Editing a minibinder against Cys-tRNA(Pro)/Cys-tRNA(Cys) deacylase

The target is Cys-tRNA(Pro)/Cys-tRNA(Cys) deacylase from Alphaproteobacteria.

Target sequence: MDFPERATMSETIETPTTQFLTAHGVAFTLHDYDYVSDPGKIGLHAAAGIGIDQNKVFKTLMVEIDKKQIVCVAIPVHKKMDLKKVAALFGGRNARMLGAEKAEALTGFKVGGISPFGARTQVPVVLDESVLKLDTLYINGGGRGLVVALKPVDAIQCVNARTADVTVPDA

Starting binder sequence: MKILEELRKEPDKFYDPEEIVKEMKKRGYSKEEILKNFEEFVEFAKKNPDLYDKADEFEAIIFHYIDQYGYDGFIKLIKKILNQ

Predicted starting complex, target first:
Amino acid sequence: MDFPERATMSETIETPTTQFLTAHGVAFTLHDYDYVSDPGKIGLHAAAGIGIDQNKVFKTLMVEIDKKQIVCVAIPVHKKMDLKKVAALFGGRNARMLGAEKAEALTGFKVGGISPFGARTQVPVVLDESVLKLDTLYINGGGRGLVVALKPVDAIQCVNARTADVTVPDA
Amino acid sequence: MKILEELRKEPDKFYDPEEIVKEMKKRGYSKEEILKNFEEFVEFAKKNPDLYDKADEFEAIIFHYIDQYGYDGFIKLIKKILNQ
Repeated sequence: MDFPERATMSETIETPTTQFLTAHGVAFTLHDYDYVSDPGKIGLHAAAGIGIDQNKVFKTLMVEIDKKQIVCVAIPVHKKMDLKKVAALFGGRNARMLGAEKAEALTGFKVGGISPFGARTQVPVVLDESVLKLDTLYINGGGRGLVVALKPVDAIQCVNARTADVTVPDA
Repeated sequence: MKILEELRKEPDKFYDPEEIVKEMKKRGYSKEEILKNFEEFVEFAKKNPDLYDKADEFEAIIFHYIDQYGYDGFIKLIKKILNQ
């Protein structure tokens, strides 16, 4: 089997995320792990399950600002999101997490597998600025237990992401 | 967790646990009643792991902080808020 048209075209698992990346000509690899719904540790389980440094693995969260604007924010799995910074970035005052039903209806993904790539409804995407230090970004692959690995520049470009400091400083 | 269920009917009032606790105090609940409500929620969530994945708008406020601090860390946060 010579070089397939795209490396990911031969994979047996496809999600809206992998289809989106393929359609945009973005090279990526797909990684799977055993999903565990364990609040506080979901992203750490993902990093451990794929054997990757947690600084390179981002979690994707849906955020509502001032009950008006919904944005997609991705930060390293071991970091805490600073909702005040997220709100301020969009000229807002307050932010909170979107509920599961609304997030799933908006994105077409299940909570725990929400990806910035290939969502049903496009919203602004913010990647924590630490992404700029990475050679490879590992991020939700559009399904629970799925991670895509891709170049940060490709991730930023394909969804016109903003990069900003949106995490709580380490203690 | 009867107090949290009352507040759950008005999720748009709240952005964080501090606002939830403030409303519970405004309604006349004691620190002990407030803490017990959060402890019951945490014990329920531990026994029902799918709750996180199906969290409604109100529960998502709480689970954000559980996700950031863990179950025990969240209860410590509530105790800190109550001592303000």

All structures and effects described here are predicted rather than measured, and real binding may differ.

Q: Binder Q68, in helix 5, rests against target K80 and hydrogen-bonds to the backbone of target M81. What does Q68H do?

A: The mutant is expected to bind about as well, so the parent sequence stays. Histidine keeps the K80 contact without the hydrogen bond, suggesting that this bond is dispensable. Binder Y71 also loses contact with target P39.

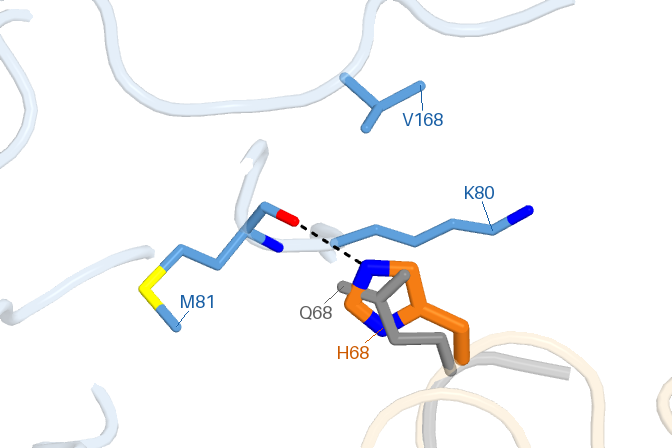
Q68H beside target K80, M81 and V168, with the old side chain gray, the new one orange and target residues blue. Dashes in these pictures mark polar contacts in a single prediction; the text goes by what most predictions agree on, which may be fewer bonds.

Q: Binder F14, in a loop, makes a backbone hydrogen bond to target R96, while binder K54, in helix 4, grazes target A100. What about F14K/K54Q?

A: By the model, this mutant is far less likely to bind, and it is dropped. It cannot be placed reliably on the target. The phenylalanine may support its loop, but either edit could be responsible.

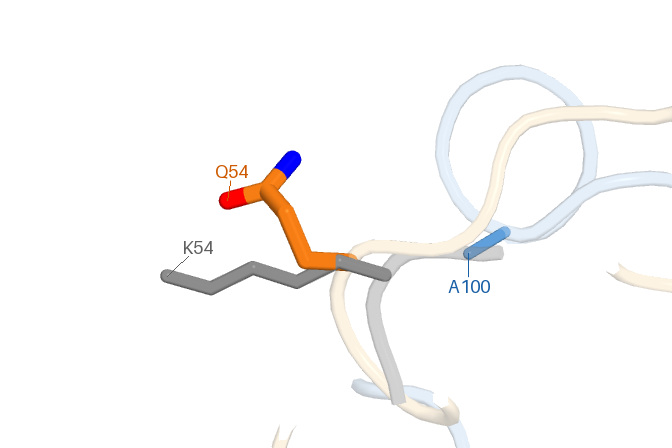
K54Q near target A100, with the mutant overlaid on the pose of the parent sequence.

Q: Binder A55, in a loop, hydrogen-bonds backbone to backbone with target A100, and binder I66, in helix 5, brushes target P39 and G40. How does A55E/I66N fare?

A: The pair is expected to hurt greatly and is discarded. No dependable binding arrangement emerges, so contacts cannot show which polar replacement is at fault.

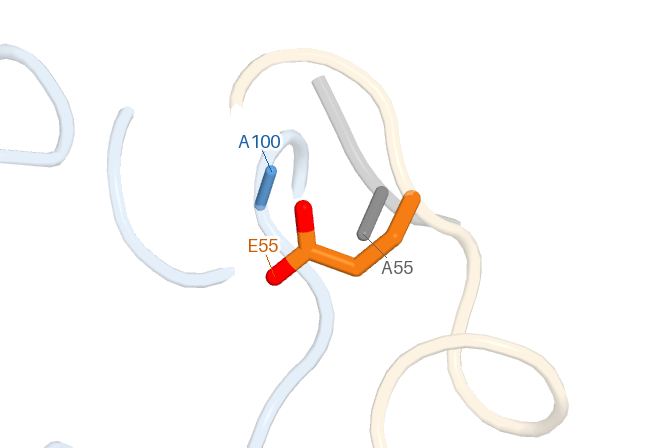
A55E beside target A100.

Q: Binder I66 only skims target P39 and G40. What happens with the larger side chain of I66F?

A: Predicted binding is essentially unchanged, and the parent sequence stands. The ring finds no consistent partner on the target. Shifts elsewhere may cancel out: binder Y15 reaches target D66, for example, while binder Y52 leaves target I42.

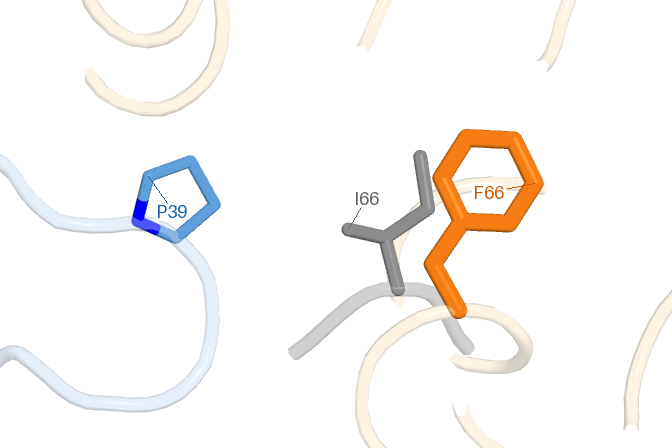
I66F near target P39.

Q: Binder E57, in helix 5, lies near the like-charged target E64, hydrogen-bonds to the target's G99 backbone and touches its K102. Binder Y71, in helix 6, leans on target P39. What follows from E57F/Y71F?

A: This is expected to be a much weaker binder and is not kept. F57 touches target E64, R96, L98, G99 and K102 but lacks the hydrogen bond. F71 scarcely reaches target P39, and binder I61 loses target R96. These losses may outweigh any relief of charge repulsion, though the edits' effects cannot be separated.

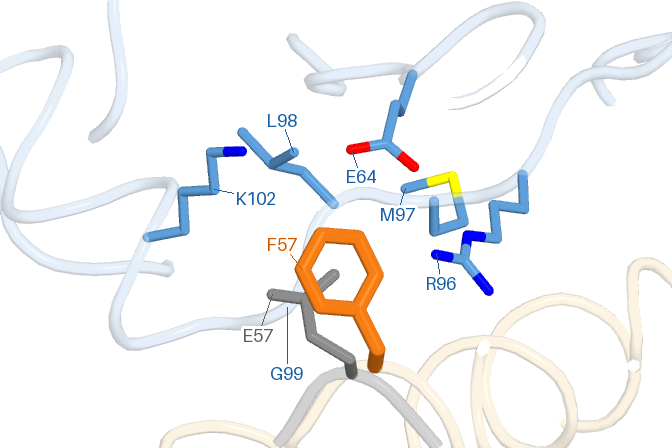
E57F among target E64, R96, M97, L98, G99 and K102.

Q: Binder A55 meets target A100 through a backbone hydrogen bond. What is the effect of A55Y?

A: The edit is expected to hurt, so alanine stays. The bond survives and tyrosine adds contact with target G99 and A100, so the contacts do not explain the decline. Perhaps a bulky residue strains a loop lying this close to the target.

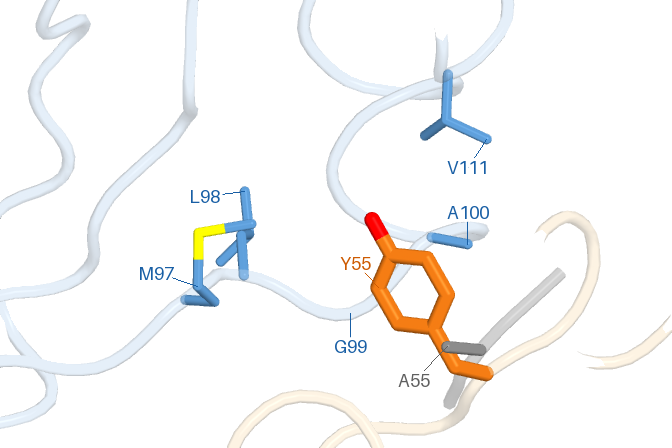
A55Y beside target M97, L98, G99, A100 and V111.

Q: Binder I66 sits at the fringe of target P39 and G40. What if I66A shortens it?

A: The model makes this mutant less likely to bind, and it is set aside. The faint contacts persist, and binder E57 gains target L98. Since phenylalanine is tolerated here, hydrophobic bulk at position 66 may support the binder's own fold.

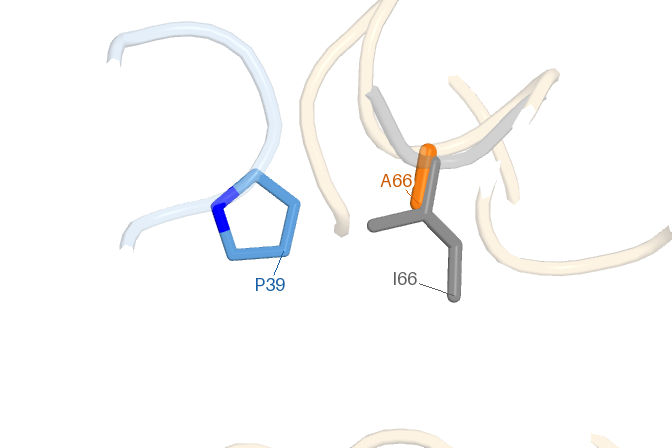
I66A near target P39.

Q: Binder K54 lightly touches target A100, and binder D67, in helix 5, hydrogen-bonds to the backbone of target G40. How does K54I/D67Q compare?

A: A far weaker binder is expected, and the parent sequence remains. The mutant's position on the target is uncertain, which leaves the cause unresolved. Both mutants that replace K54 fare badly, but each carries another edit.

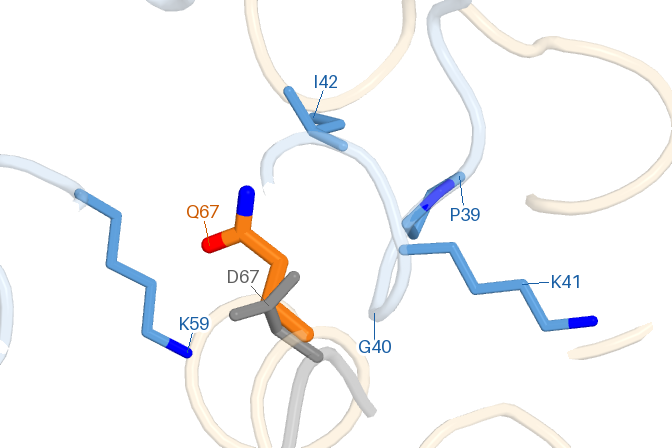
D67Q beside target P39, G40, K41, I42 and K59.

Q: Binder D53, in helix 4, hydrogen-bonds to target Y35 and S37 and forms a salt bridge with target R144. Binder F63, in helix 5, lies against target P39. What does D53E/F63Y do?

A: The pair is expected to help, and the mutant becomes the parent sequence. E53 keeps the hydrogen bonds and fits against target Y35, V111 and R144, though without the salt bridge. Y63 makes no lasting target contact. Glutamate's extra reach is a plausible reason, but neither edit is tested alone.

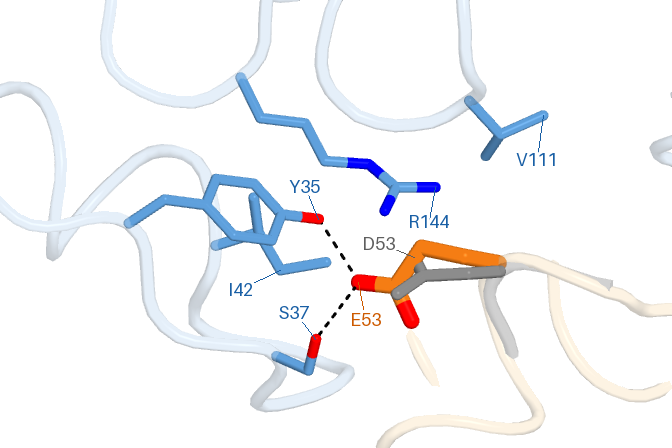
D53E among target Y35, S37, I42, V111 and R144.

Q: Binder H64, in helix 5, nestles against target L83 and M97. What comes of H64N?

A: Binding becomes far less likely, by the model, and the edit is rejected. Asparagine retains M97 but loses L83. It is probably too small and polar for this hydrophobic patch.

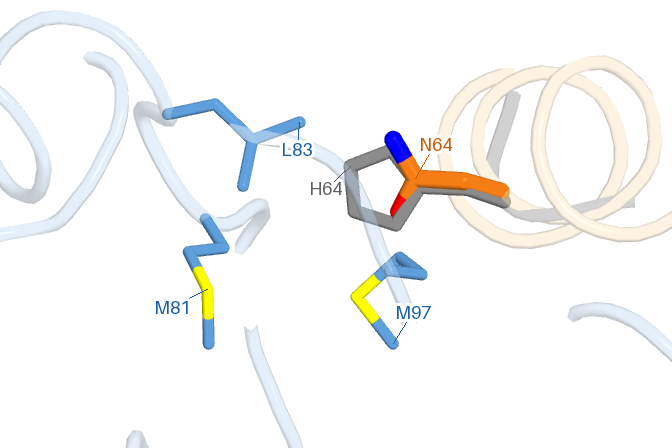
H64N facing target M81, L83 and M97.

Q: Binder F14 has a backbone hydrogen bond to target R96, and its loop neighbor Y15 lies across target K67, N94, A95 and R96. What about F14D/Y15Q?

A: These edits are expected to hurt severely and are not carried forward. The model finds no convincing way to seat the mutant. Removing adjacent aromatic rings may cost both loop shape and contact surface.

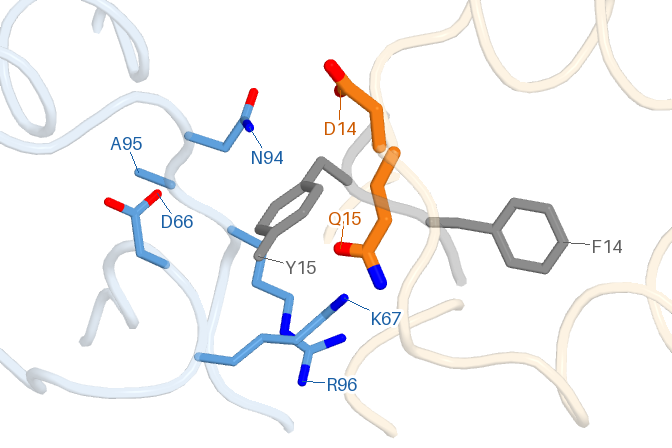
F14D/Y15Q near target D66, K67, N94, A95 and R96.

Q: Binder Y15 covers target K67, N94, A95 and R96. How does Y15W fare?

A: The mutant is expected to be a stronger binder and is the new parent sequence. Tryptophan holds those contacts and also reaches target D66. Its broader ring probably covers this surface more fully, including the nonpolar stems of lysine and arginine.

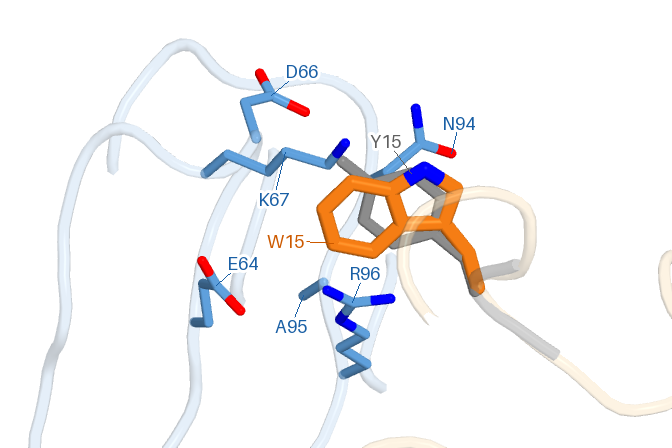
Y15W beside target E64, D66, K67, N94, A95 and R96.

Q: Binder W15 spans target D66, K67 and N94 through R96, while binder H64 meets target L83 and M97. What happens with W15Y/H64Y?

A: By the model, the mutant is much less likely to bind, so the parent sequence stays. Both tyrosines keep their predecessors' partners. Y64 adds a hydrogen bond to the target's M81 backbone, while binder Q68 loses its packing there. Giving up tryptophan probably contributes, and a hydroxyl may sit poorly in the hydrophobic patch despite the new bond.

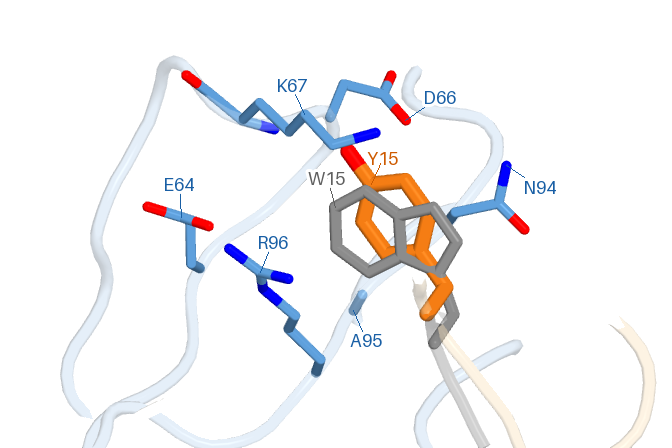
W15Y beside target E64, D66, K67, N94, A95 and R96.

Q: The surface under binder W15 includes the positively charged target K67 and R96. What does W15E do?

A: It is expected to hurt greatly, and tryptophan is retained. Glutamate forms a salt bridge with target K67 and touches N94, but no longer covers D66, A95 or R96. Charge pairing apparently cannot replace a broad ring here.

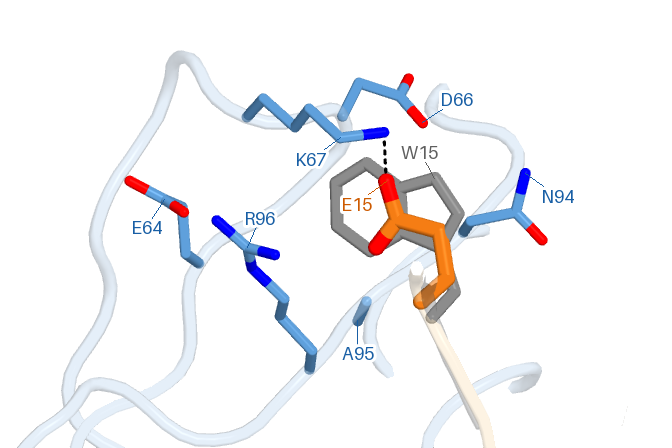
W15E near target E64, D66, K67, N94, A95 and R96.

Q: In the current parent sequence, binder D67 hydrogen-bonds to the target's G40 backbone and forms a salt bridge with its K59. What is the effect of D67G?

A: The mutant is about as likely to bind, by the model, and is not adopted. Glycine makes a backbone-to-backbone hydrogen bond with target P39 instead. Binder E53 gains a salt bridge to target R144, binder Y63 and Y71 reach target P39 and G40 respectively, and binder H64 loses target L83. The gains may offset the losses.

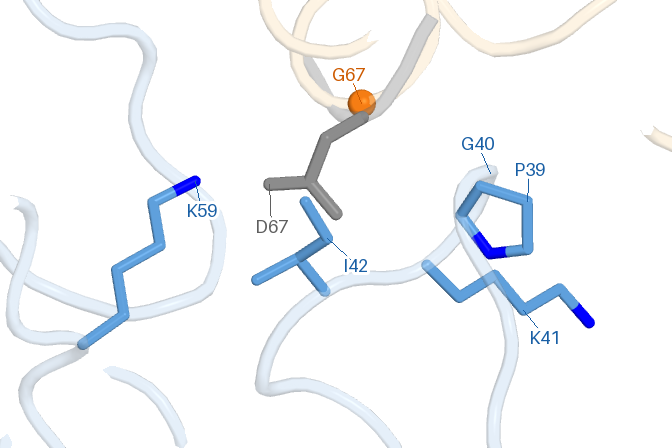
D67G beside target P39, G40, K41, I42 and K59.

Q: Binder D50, in helix 4, grazes target S37, and binder H64 rests on target L83 and M97. How does D50E/H64F compare?

A: A stronger binder is expected, and it takes over as the parent sequence. F64 contacts target L61 and M81 as well as L83 and M97, while E50 still hardly reaches S37. Binder D12 loses a backbone hydrogen bond to target K67, and binder Q68 its packing against target M81. Fuller coverage of the hydrophobic patch is a plausible explanation, though H64F is not tested alone.

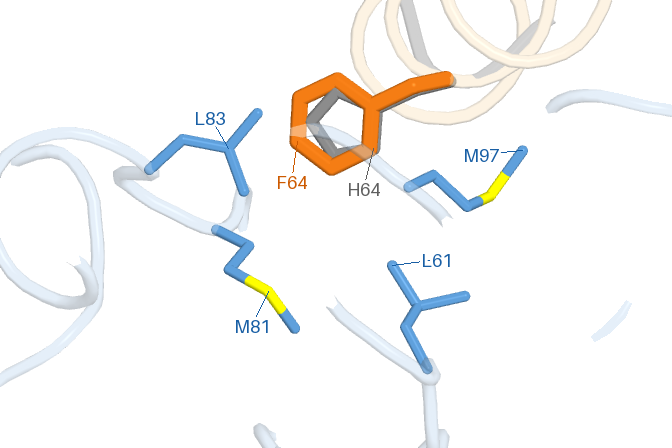
H64F facing target L61, M81, L83 and M97.

Q: Binder W15 lies over target D66, K67 and N94 through R96, and binder F64 sits among target L61, M81, L83 and M97. What follows from W15Y/F64N?

A: The mutant is expected to be a far weaker binder and is dropped. Tyrosine touches the same residues as tryptophan, but asparagine keeps only target M97. Both edits probably contribute, given the earlier results for Y15W and H64N.

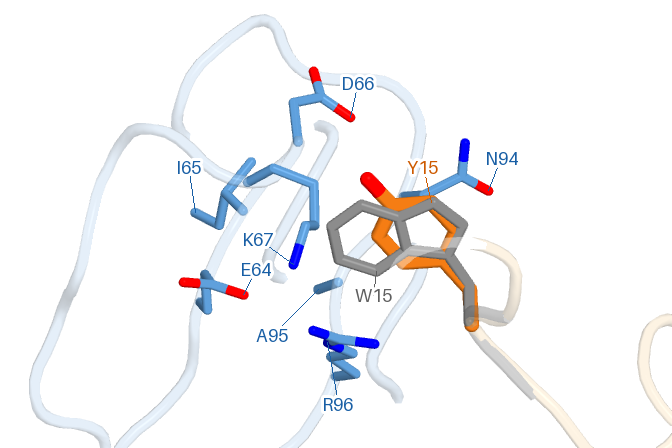
W15Y beside target E64, I65, D66, K67, N94, A95 and R96.

The best design carries Y15W/D50E/D53E/F63Y/H64F and is expected to be a much stronger binder than the starting sequence, with a confidently predicted interface.

Final binder sequence: MKILEELRKEPDKFWDPEEIVKEMKKRGYSKEEILKNFEEFVEFAKKNPELYEKADEFEAIIYFYIDQYGYDGFIKLIKKILNQ

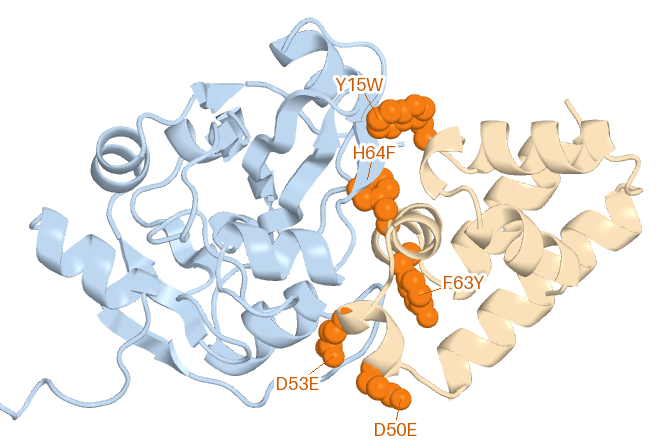
The final complex, with the target pale blue, the binder pale orange and side chains that differ from the start shown as orange spheres.

Against this target, the predictions favor aromatic anchors at binder positions 15 and 64. Position 15 does best with tryptophan, spread over target D66, K67 and N94 through R96. Position 64 appears to suit a nonpolar ring against target L61, M81, L83 and M97. At binder position 53, glutamate hydrogen-bonds to target Y35 and S37 while reaching V111. The support for F64 and E53 comes from paired edits and is less direct than that for W15.

The predictions also favor keeping binder A55 small where its backbone meets target A100, and keeping a large hydrophobic residue at binder position 66. Binder F14, K54 and E57 are prudent to retain, although they are only changed alongside other residues, while D67 and Q68 each tolerate a replacement. The edits to avoid, by the model, are those that trade an anchoring ring for a small polar or charged side chain, even when a new salt bridge forms.